# Reading an antibody interface with a bacterial stress protein

The target is a bacterial stress protein: MFRHIVLLAWTADATAEQKADAAAQLAKLPGAIPEIRHYEIGVDAGVNEGNHDLAVVADFDDVDGYLVYRDHPAHLAVITDYLKPILATRAAVQHQL

The starting antibody Fv, with heavy (H:) and light (L:) chains each numbered sequentially: VH: QVQLVESGGGVVRPGRSLRLSCAASGFTISDFTMNWVRQAPGKGLEWVAYINYIDGKKYYRDSVKGRFTISRDDSKNTLYLQMNSLRTEDTAVYYCARSDGGYRGGEWGQFGMDVWGLGTTVTVSS VL: DIVMTQSPLSLSVTPGEPASISCRSSQSVVEFGFLNYLDWYLQKPGHSPQLLIYLNKFRASGVPDRFSGSGSGTEYTLKISRVEAEDVGVYYCMQSLDFPRTFGQGTKLEIK

In silico complex, binder last:
Amino acid sequence: MFRHIVLLAWTADATAEQKADAAAQLAKLPGAIPEIRHYEIGVDAGVNEGNHDLAVVADFDDVDGYLVYRDHPAHLAVITDYLKPILATRAAVQHQL
Amino acid sequence: QVQLVESGGGVVRPGRSLRLSCAASGFTISDFTMNWVRQAPGKGLEWVAYINYIDGKKYYRDSVKGRFTISRDDSKNTLYLQMNSLRTEDTAVYYCARSDGGYRGGEWGQFGMDVWGLGTTVTVSS
Amino acid sequence: DIVMTQSPLSLSVTPGEPASISCRSSQSVVEFGFLNYLDWYLQKPGHSPQLLIYLNKFRASGVPDRFSGSGSGTEYTLKISRVEAEDVGVYYCMQSLDFPRTFGQGTKLEIK
């Protein structure tokens, strides 16, 4: 099992609607990409200053499953159309389970 | 059959206005980001304007900002470029092109400008 | 503005031989650690431009597999493994990372 974890922080001028749209489009990806074995999205709870705004955890059978997801048209469309316009920073880590 | 057809080009004097139209068929323009790209005689391609399919936000190259307005009429499936205060350096063939689109009818949207019109010629001269 | 610089500006190629066209950007056009916002277009004589490669690695529908994109960051290459007569025209790279979108100046490909 291969786990992909990403943290996203939005730009200061991102609207509530833009943030909600980004999360909603990410949430549709498991229905379009069968290689996703487990998928979680979490909006930051706002407890600590300096946190990122959104977490995504996606699990795949192996690295090859992740690469199919990475280059999948559905994923590329969400990144390009919904994330890129409002993205300030991104952090990622991937590990074996 | 997916197609874009531009019209409304012509010969005008500096300072005048023209409105270009781009009629789409075989797809719904509101599902795609739409672009205008121009090409001056003997020159390369120059991106002009863009209207985003998600939020309708408009972007322009600096040399046309404030003079040109991109818009669309979804009921007519038509893209427009209103060109005011025309200058001789605006002389070009103007292409409309579709790019980035969302999921529709069992297919994911396209990346890059995958469908172009034939172009319409604008000549600005005294 | 991100400046896109192509080289060579013109090349003549014997049919069946490979060709390469370079595109350099004034700043990186990579995002998300893997995604290159770099497209390639061909304008055949007397025609509208057509998309060849998007995001530096994906061929547009109907584009033969002899066309490929490579590179990352600020340096990109369009490769044609075997040039055919129908490949004649002007090739443009374009960055889609930022506004305004900007094209390279074009590379004219001719047959010897």

Every structure and outcome here comes from computation, and none from measurement.

## Aromatic side chains on both chains

Does changing H:tyrosine 53 to alanine and L:tyrosine 37 to lysine leave the target more firmly bound? No, the prediction is much weaker binding. In the parent sequence, meaning the best design so far, H:Tyr53 rests against target Asp81 and hydrogen-bonds to it, while L:Tyr37 lies against target Thr80 and Lys84. The variant cannot be placed reliably. Lost reach and repulsion between lysines are both plausible causes.

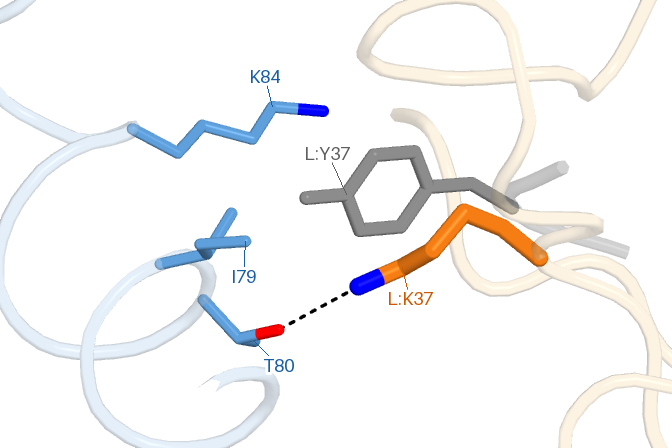
L:tyrosine 37 to lysine near target Ile79, Thr80 and Lys84, with the old side chain gray, the new one orange and target residues blue. These views use one predicted model apiece and draw its polar contacts as dashes; a bond that most other predictions lack is treated as absent in the text.

Is changing L:phenylalanine 34 to asparagine and L:phenylalanine 58 to isoleucine bad news? Yes, predicted binding suffers greatly. L:Phe34 originally leans on target Arg70, and L:Phe58 on target Asp71 and Leu76. Flat rings can cover the carbon portions of even charged residues, which smaller replacements may do poorly, though no dependable model of the variant shows this.

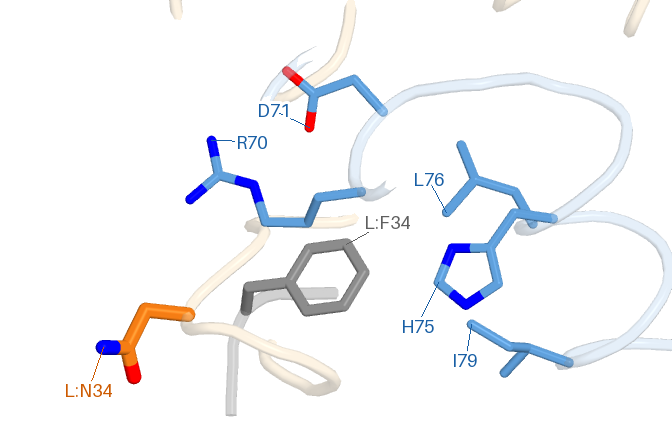
L:phenylalanine 34 to asparagine near target Arg70, Asp71, His75, Leu76 and Ile79.

What is the verdict on H:isoleucine 54 to tryptophan with H:tryptophan 108 to methionine? Unfavourable, with weaker predicted binding. In the parent sequence, H:Ile54 meets target Asp81 and Tyr82, and H:Trp108 covers target Ala32, Pro73 and Ala74. One substitution adds bulk and the other removes it, but the variant's placement is too uncertain to show which matters.

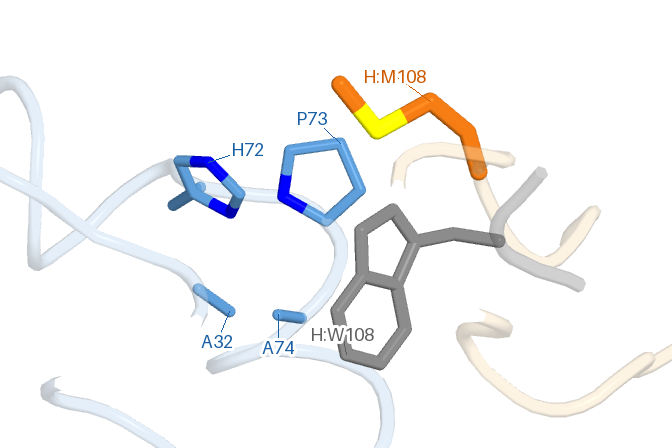
H:tryptophan 108 to methionine near target Ala32, His72, Pro73 and Ala74.

Does the antibody bind better after changing L:phenylalanine 32 to methionine and L:phenylalanine 34 to valine? No, it is predicted to bind far worse. L:Phe32 normally nestles against target Ile79, Leu87 and Arg90, with a backbone hydrogen bond to that arginine, while L:Phe34 meets target Arg70. The variant has no trustworthy bound model. Both replacements are hydrophobic, suggesting that greasiness alone is insufficient.

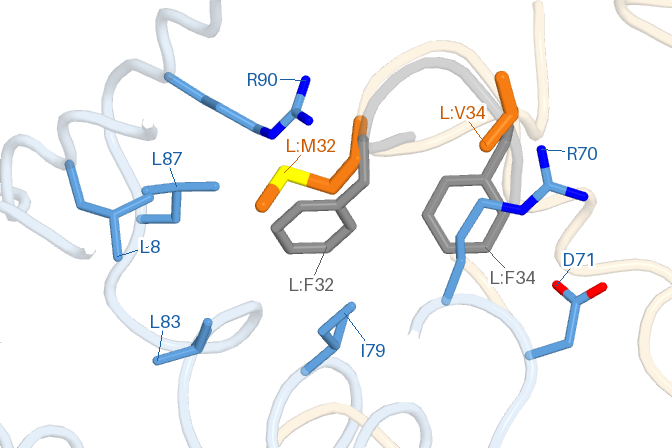
L:phenylalanine 32 to methionine and L:phenylalanine 34 to valine, overlaid on the parent pose near target Arg70, Ile79, Leu87 and Arg90.

Does L:phenylalanine 32 to valine alone make a better or a worse binder? A far worse one, by prediction. This step isolates the position, although the resulting complex is again uncertain. Short, branched valine probably cannot span target Ile79, Leu87 and Arg90 as the ring does.

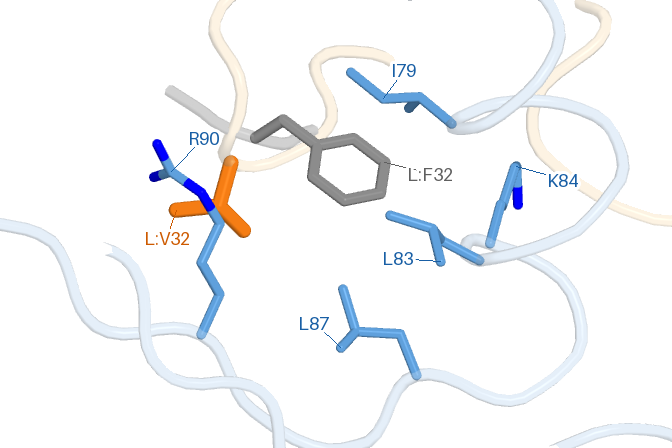
L:phenylalanine 32 to valine, overlaid on the parent pose near target Ile79, Leu83, Lys84, Leu87 and Arg90.

## Around target Asp81 and Lys84

How would you characterise the effect of H:tyrosine 53 to serine? Modelled binding is impaired. Tyrosine touches and hydrogen-bonds to target Asp81, whereas serine makes no lasting target contact. Both carry a hydroxyl, but serine's presumably sits too close to the backbone to reach.

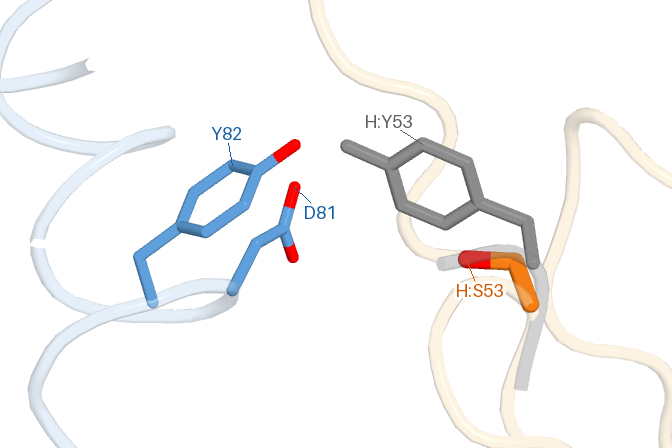
H:tyrosine 53 to serine near target Asp81 and Tyr82.

Is the target held more firmly after changing H:tyrosine 53 to arginine and H:phenylalanine 111 to methionine? No, about as firmly in the prediction. Arginine forms a salt bridge with target Asp81, consistent with a need for reach and a polar tip. Methionine keeps the ring's contacts with target Leu76 and Ala77 but loses Thr80. Elsewhere, L:Phe34 gains target His75 and L:Leu35 gains target Ile79. Gains and losses may cancel, and the starting design remains the parent sequence.

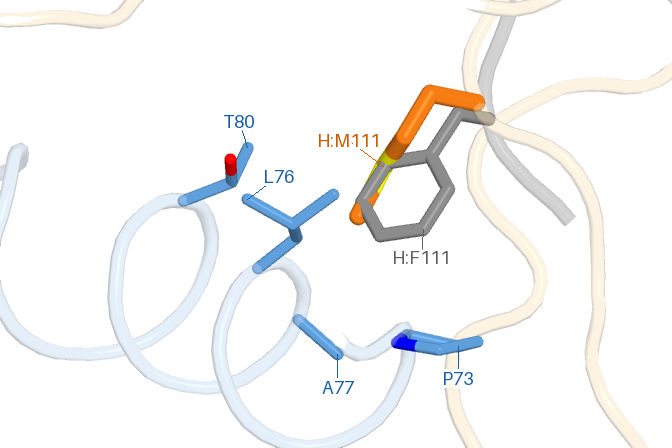
H:phenylalanine 111 to methionine near target Pro73, Leu76, Ala77 and Thr80.

Is H:glycine 101 to serine with L:leucine 97 to isoleucine bad news? No, good news: predicted binding rises greatly. Where glycine makes no persistent contact, H:Ser101 touches target Ala77 and hydrogen-bonds to Asp81. L:Ile97 keeps the backbone hydrogen bond to target Lys84 and adds packing against it. L:Tyr37 gains a hydrogen bond to target Thr80, while L:Glu31 loses its salt bridge with target Lys84. Giving the aspartate another donor plausibly helps, but this step cannot divide the credit. Both substitutions enter the parent sequence.

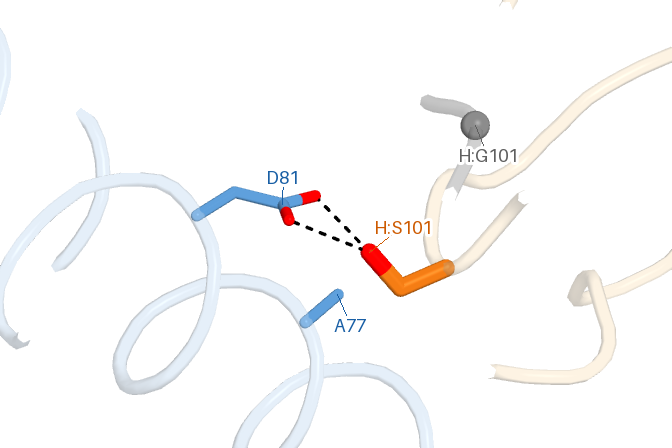
H:glycine 101 to serine near target Ala77 and Asp81, with the earlier binder overlaid on the variant's pose.

## CDR-H2 and the light-chain loops

What is the verdict on H:aspartate 55 to asparagine with L:phenylalanine 58 to alanine? Unfavourable: computed binding weakens. H:Asp55 only grazes target Gln18, while L:Phe58 rests on target Leu76, and neither replacement maintains a contact. Uncovering the hydrophobic leucine seems the likelier cost, though the pairing leaves that unproven.

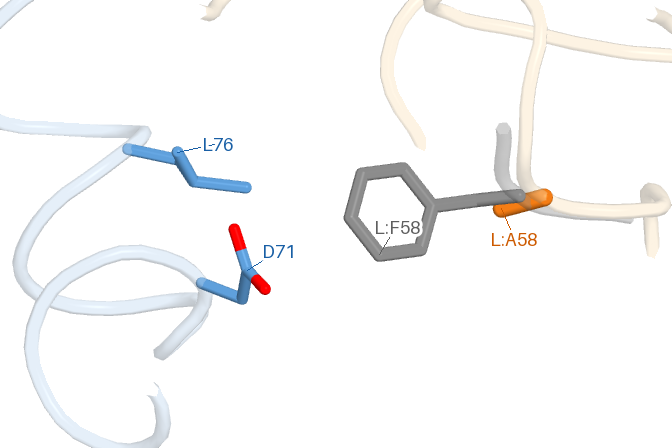
L:phenylalanine 58 to alanine near target Asp71 and Leu76.

Does the antibody bind better after changing H:asparagine 52 to phenylalanine and L:arginine 101 to tyrosine? Yes, better according to the prediction. Asparagine has no regular target partner, whereas H:Phe52 lies against target Asp81 and Pro85. L:Arg101 puts a positive charge near target Lys84, and neutral tyrosine removes it without making a stable contact itself. Added packing, reduced repulsion or both could explain the gain. Both substitutions are carried forward.

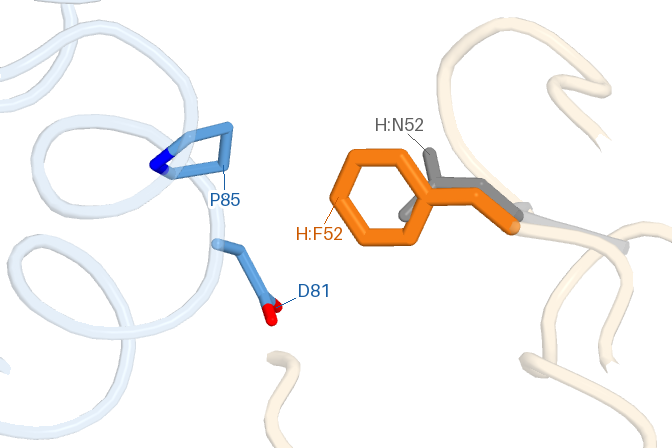
H:asparagine 52 to phenylalanine near target Asp81 and Pro85.

Does L:glutamate 31 to leucine make a better or a worse binder? A better one, as modelled. Glutamate, already without its salt bridge, merely brushes target Leu87. Leucine settles against target Lys84, whose long hydrocarbon stem probably suits a nonpolar neighbour. The gain comes even though L:Phe32 loses contact with target Leu83 and its backbone hydrogen bond to target Arg90, and L:Phe34 loses target His75. L:Leu31 joins the parent sequence.

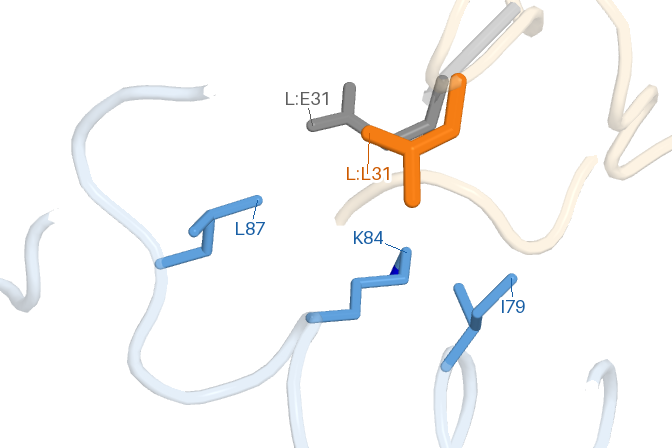
L:glutamate 31 to leucine near target Ile79, Lys84 and Leu87.

## Along the target's helical surface and adjoining loop

How would you characterise H:isoleucine 54 to threonine with H:serine 101 to tyrosine? Predicted binding is impaired. H:Thr54 retains target Tyr82 but gives up isoleucine's contact with Asp81. H:Tyr101 presses against target Thr80 and Asp81 without serine's hydrogen bond to the latter. Either loss around the aspartate might outweigh the new packing.

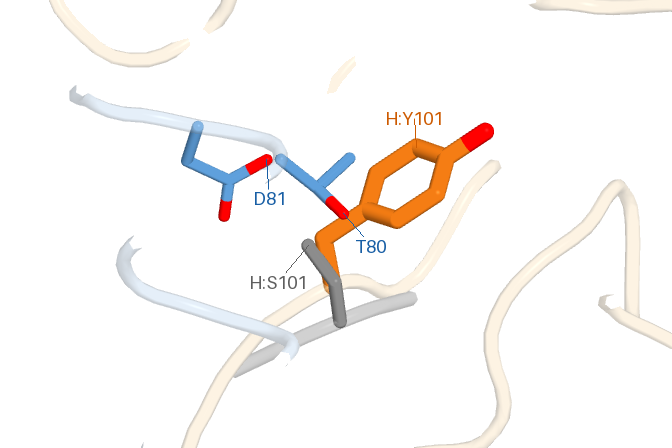
H:serine 101 to tyrosine near target Thr80 and Asp81.

Does changing H:serine 101 to lysine and H:tryptophan 108 to asparagine leave the target more firmly bound? No, the expected grip is about the same, so neither is kept. Lysine only skims target Ala77 and Asp81, losing serine's hydrogen bond. Tryptophan covers target Pro73, Ala74 and Ala77, while asparagine keeps just Pro73. However, H:Tyr103 now meets target Pro73 and Ala74, which may compensate.

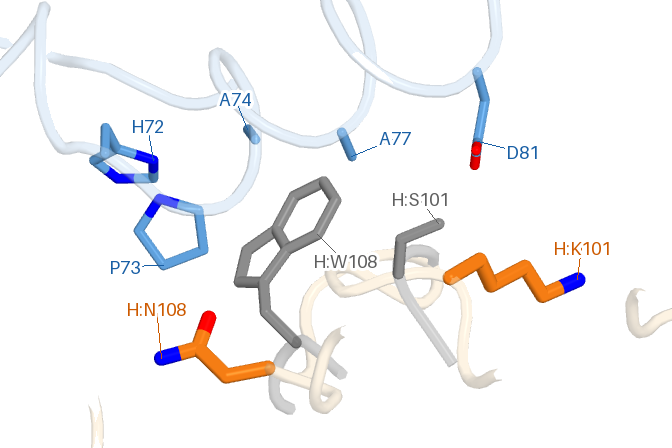
H:tryptophan 108 to asparagine and H:serine 101 to lysine near target Pro73, Ala74, Ala77 and Asp81.

On the current parent sequence, is H:isoleucine 54 to tryptophan with H:tryptophan 108 to methionine bad news? Yes, predicted binding suffers here too. H:Trp54 keeps target Tyr82 but trades Asp81 for packing and a hydrogen bond with target Asp21. H:Met108 retains target Pro73 while losing Ala74 and Ala77, and H:Tyr53 gains a hydrogen bond to target Tyr82. The new hydrogen bonds apparently do not repay the lost packing.

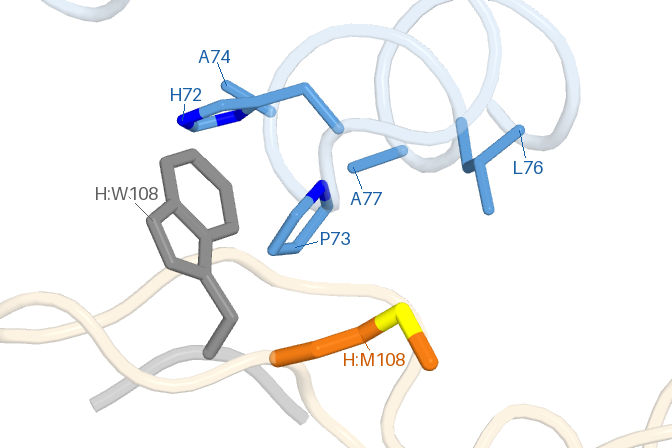
H:tryptophan 108 to methionine near target His72, Pro73, Ala74, Leu76 and Ala77.

What is the verdict on L:lysine 57 to tyrosine with L:isoleucine 97 to aspartate? Neutral: computed binding is essentially unchanged, and the parent sequence stands. L:Lys57 forms a salt bridge with target Asp71 but sits near positive target Arg70, and tyrosine engages neither. L:Asp97 keeps the backbone hydrogen bond to target Lys84 and adds a salt bridge, while L:Ser96 loses its own backbone bond to that lysine. Each site plausibly trades a benefit for a cost.

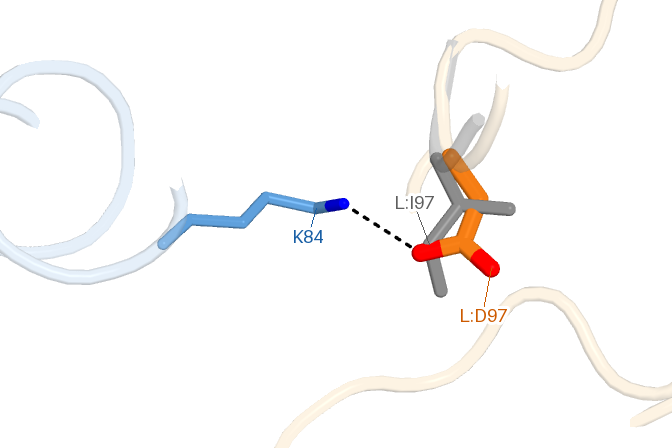
L:isoleucine 97 to aspartate near target Lys84.

## The whole interface

The best design in this series carries H:Phe52, H:Ser101, L:Leu31, L:Ile97 and L:Tyr101. Its interface is modelled with confidence, and its predicted binding is far better than the starting design's.

Its sequence: VH: QVQLVESGGGVVRPGRSLRLSCAASGFTISDFTMNWVRQAPGKGLEWVAYIFYIDGKKYYRDSVKGRFTISRDDSKNTLYLQMNSLRTEDTAVYYCARSDSGYRGGEWGQFGMDVWGLGTTVTVSS VL: DIVMTQSPLSLSVTPGEPASISCRSSQSVVLFGFLNYLDWYLQKPGHSPQLLIYLNKFRASGVPDRFSGSGSGTEYTLKISRVEAEDVGVYYCMQSIDFPYTFGQGTKLEIK

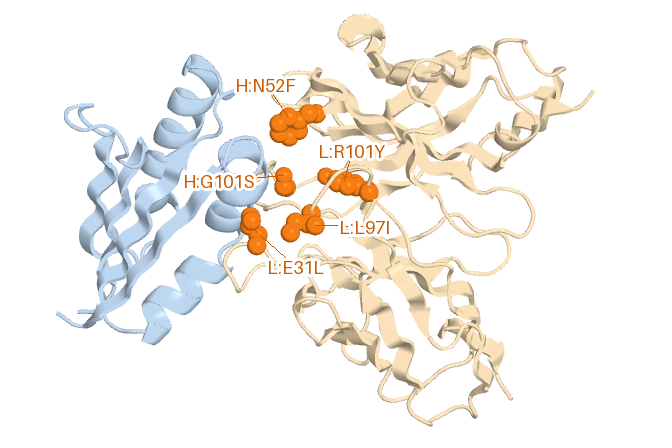
The final complex, with the target pale blue, the binder pale orange and side chains that differ from the start as orange spheres.

The predictions favor surrounding target Asp81 with packing and hydrogen-bond donors: H:Phe52, H:Ile54, H:Ser101 and a long side chain with a polar tip at H:53. Arginine at H:53 and lysine at H:101 are each tolerated in the pairings tried. Around target Lys84, they favor nonpolar L:Leu31, aromatic L:Tyr37, backbone hydrogen bonds from L:96 and L:97, and perhaps the absence of nearby positive charge.

They also favor aromatic cover, most clearly L:Phe32 over target Ile79, Leu87 and Arg90. Support for L:Phe34 on target Arg70 and L:Phe58 on target Leu76 comes only from paired substitutions. H:Trp108 and H:Phe111 cover the target helix from Pro73 to Thr80, though each can be replaced in some company.

The clearest things to avoid are short side chains at L:32 and H:53. Paired steps also counsel caution about replacing H:Ile54 or removing the rings at L:34, L:37 and L:58.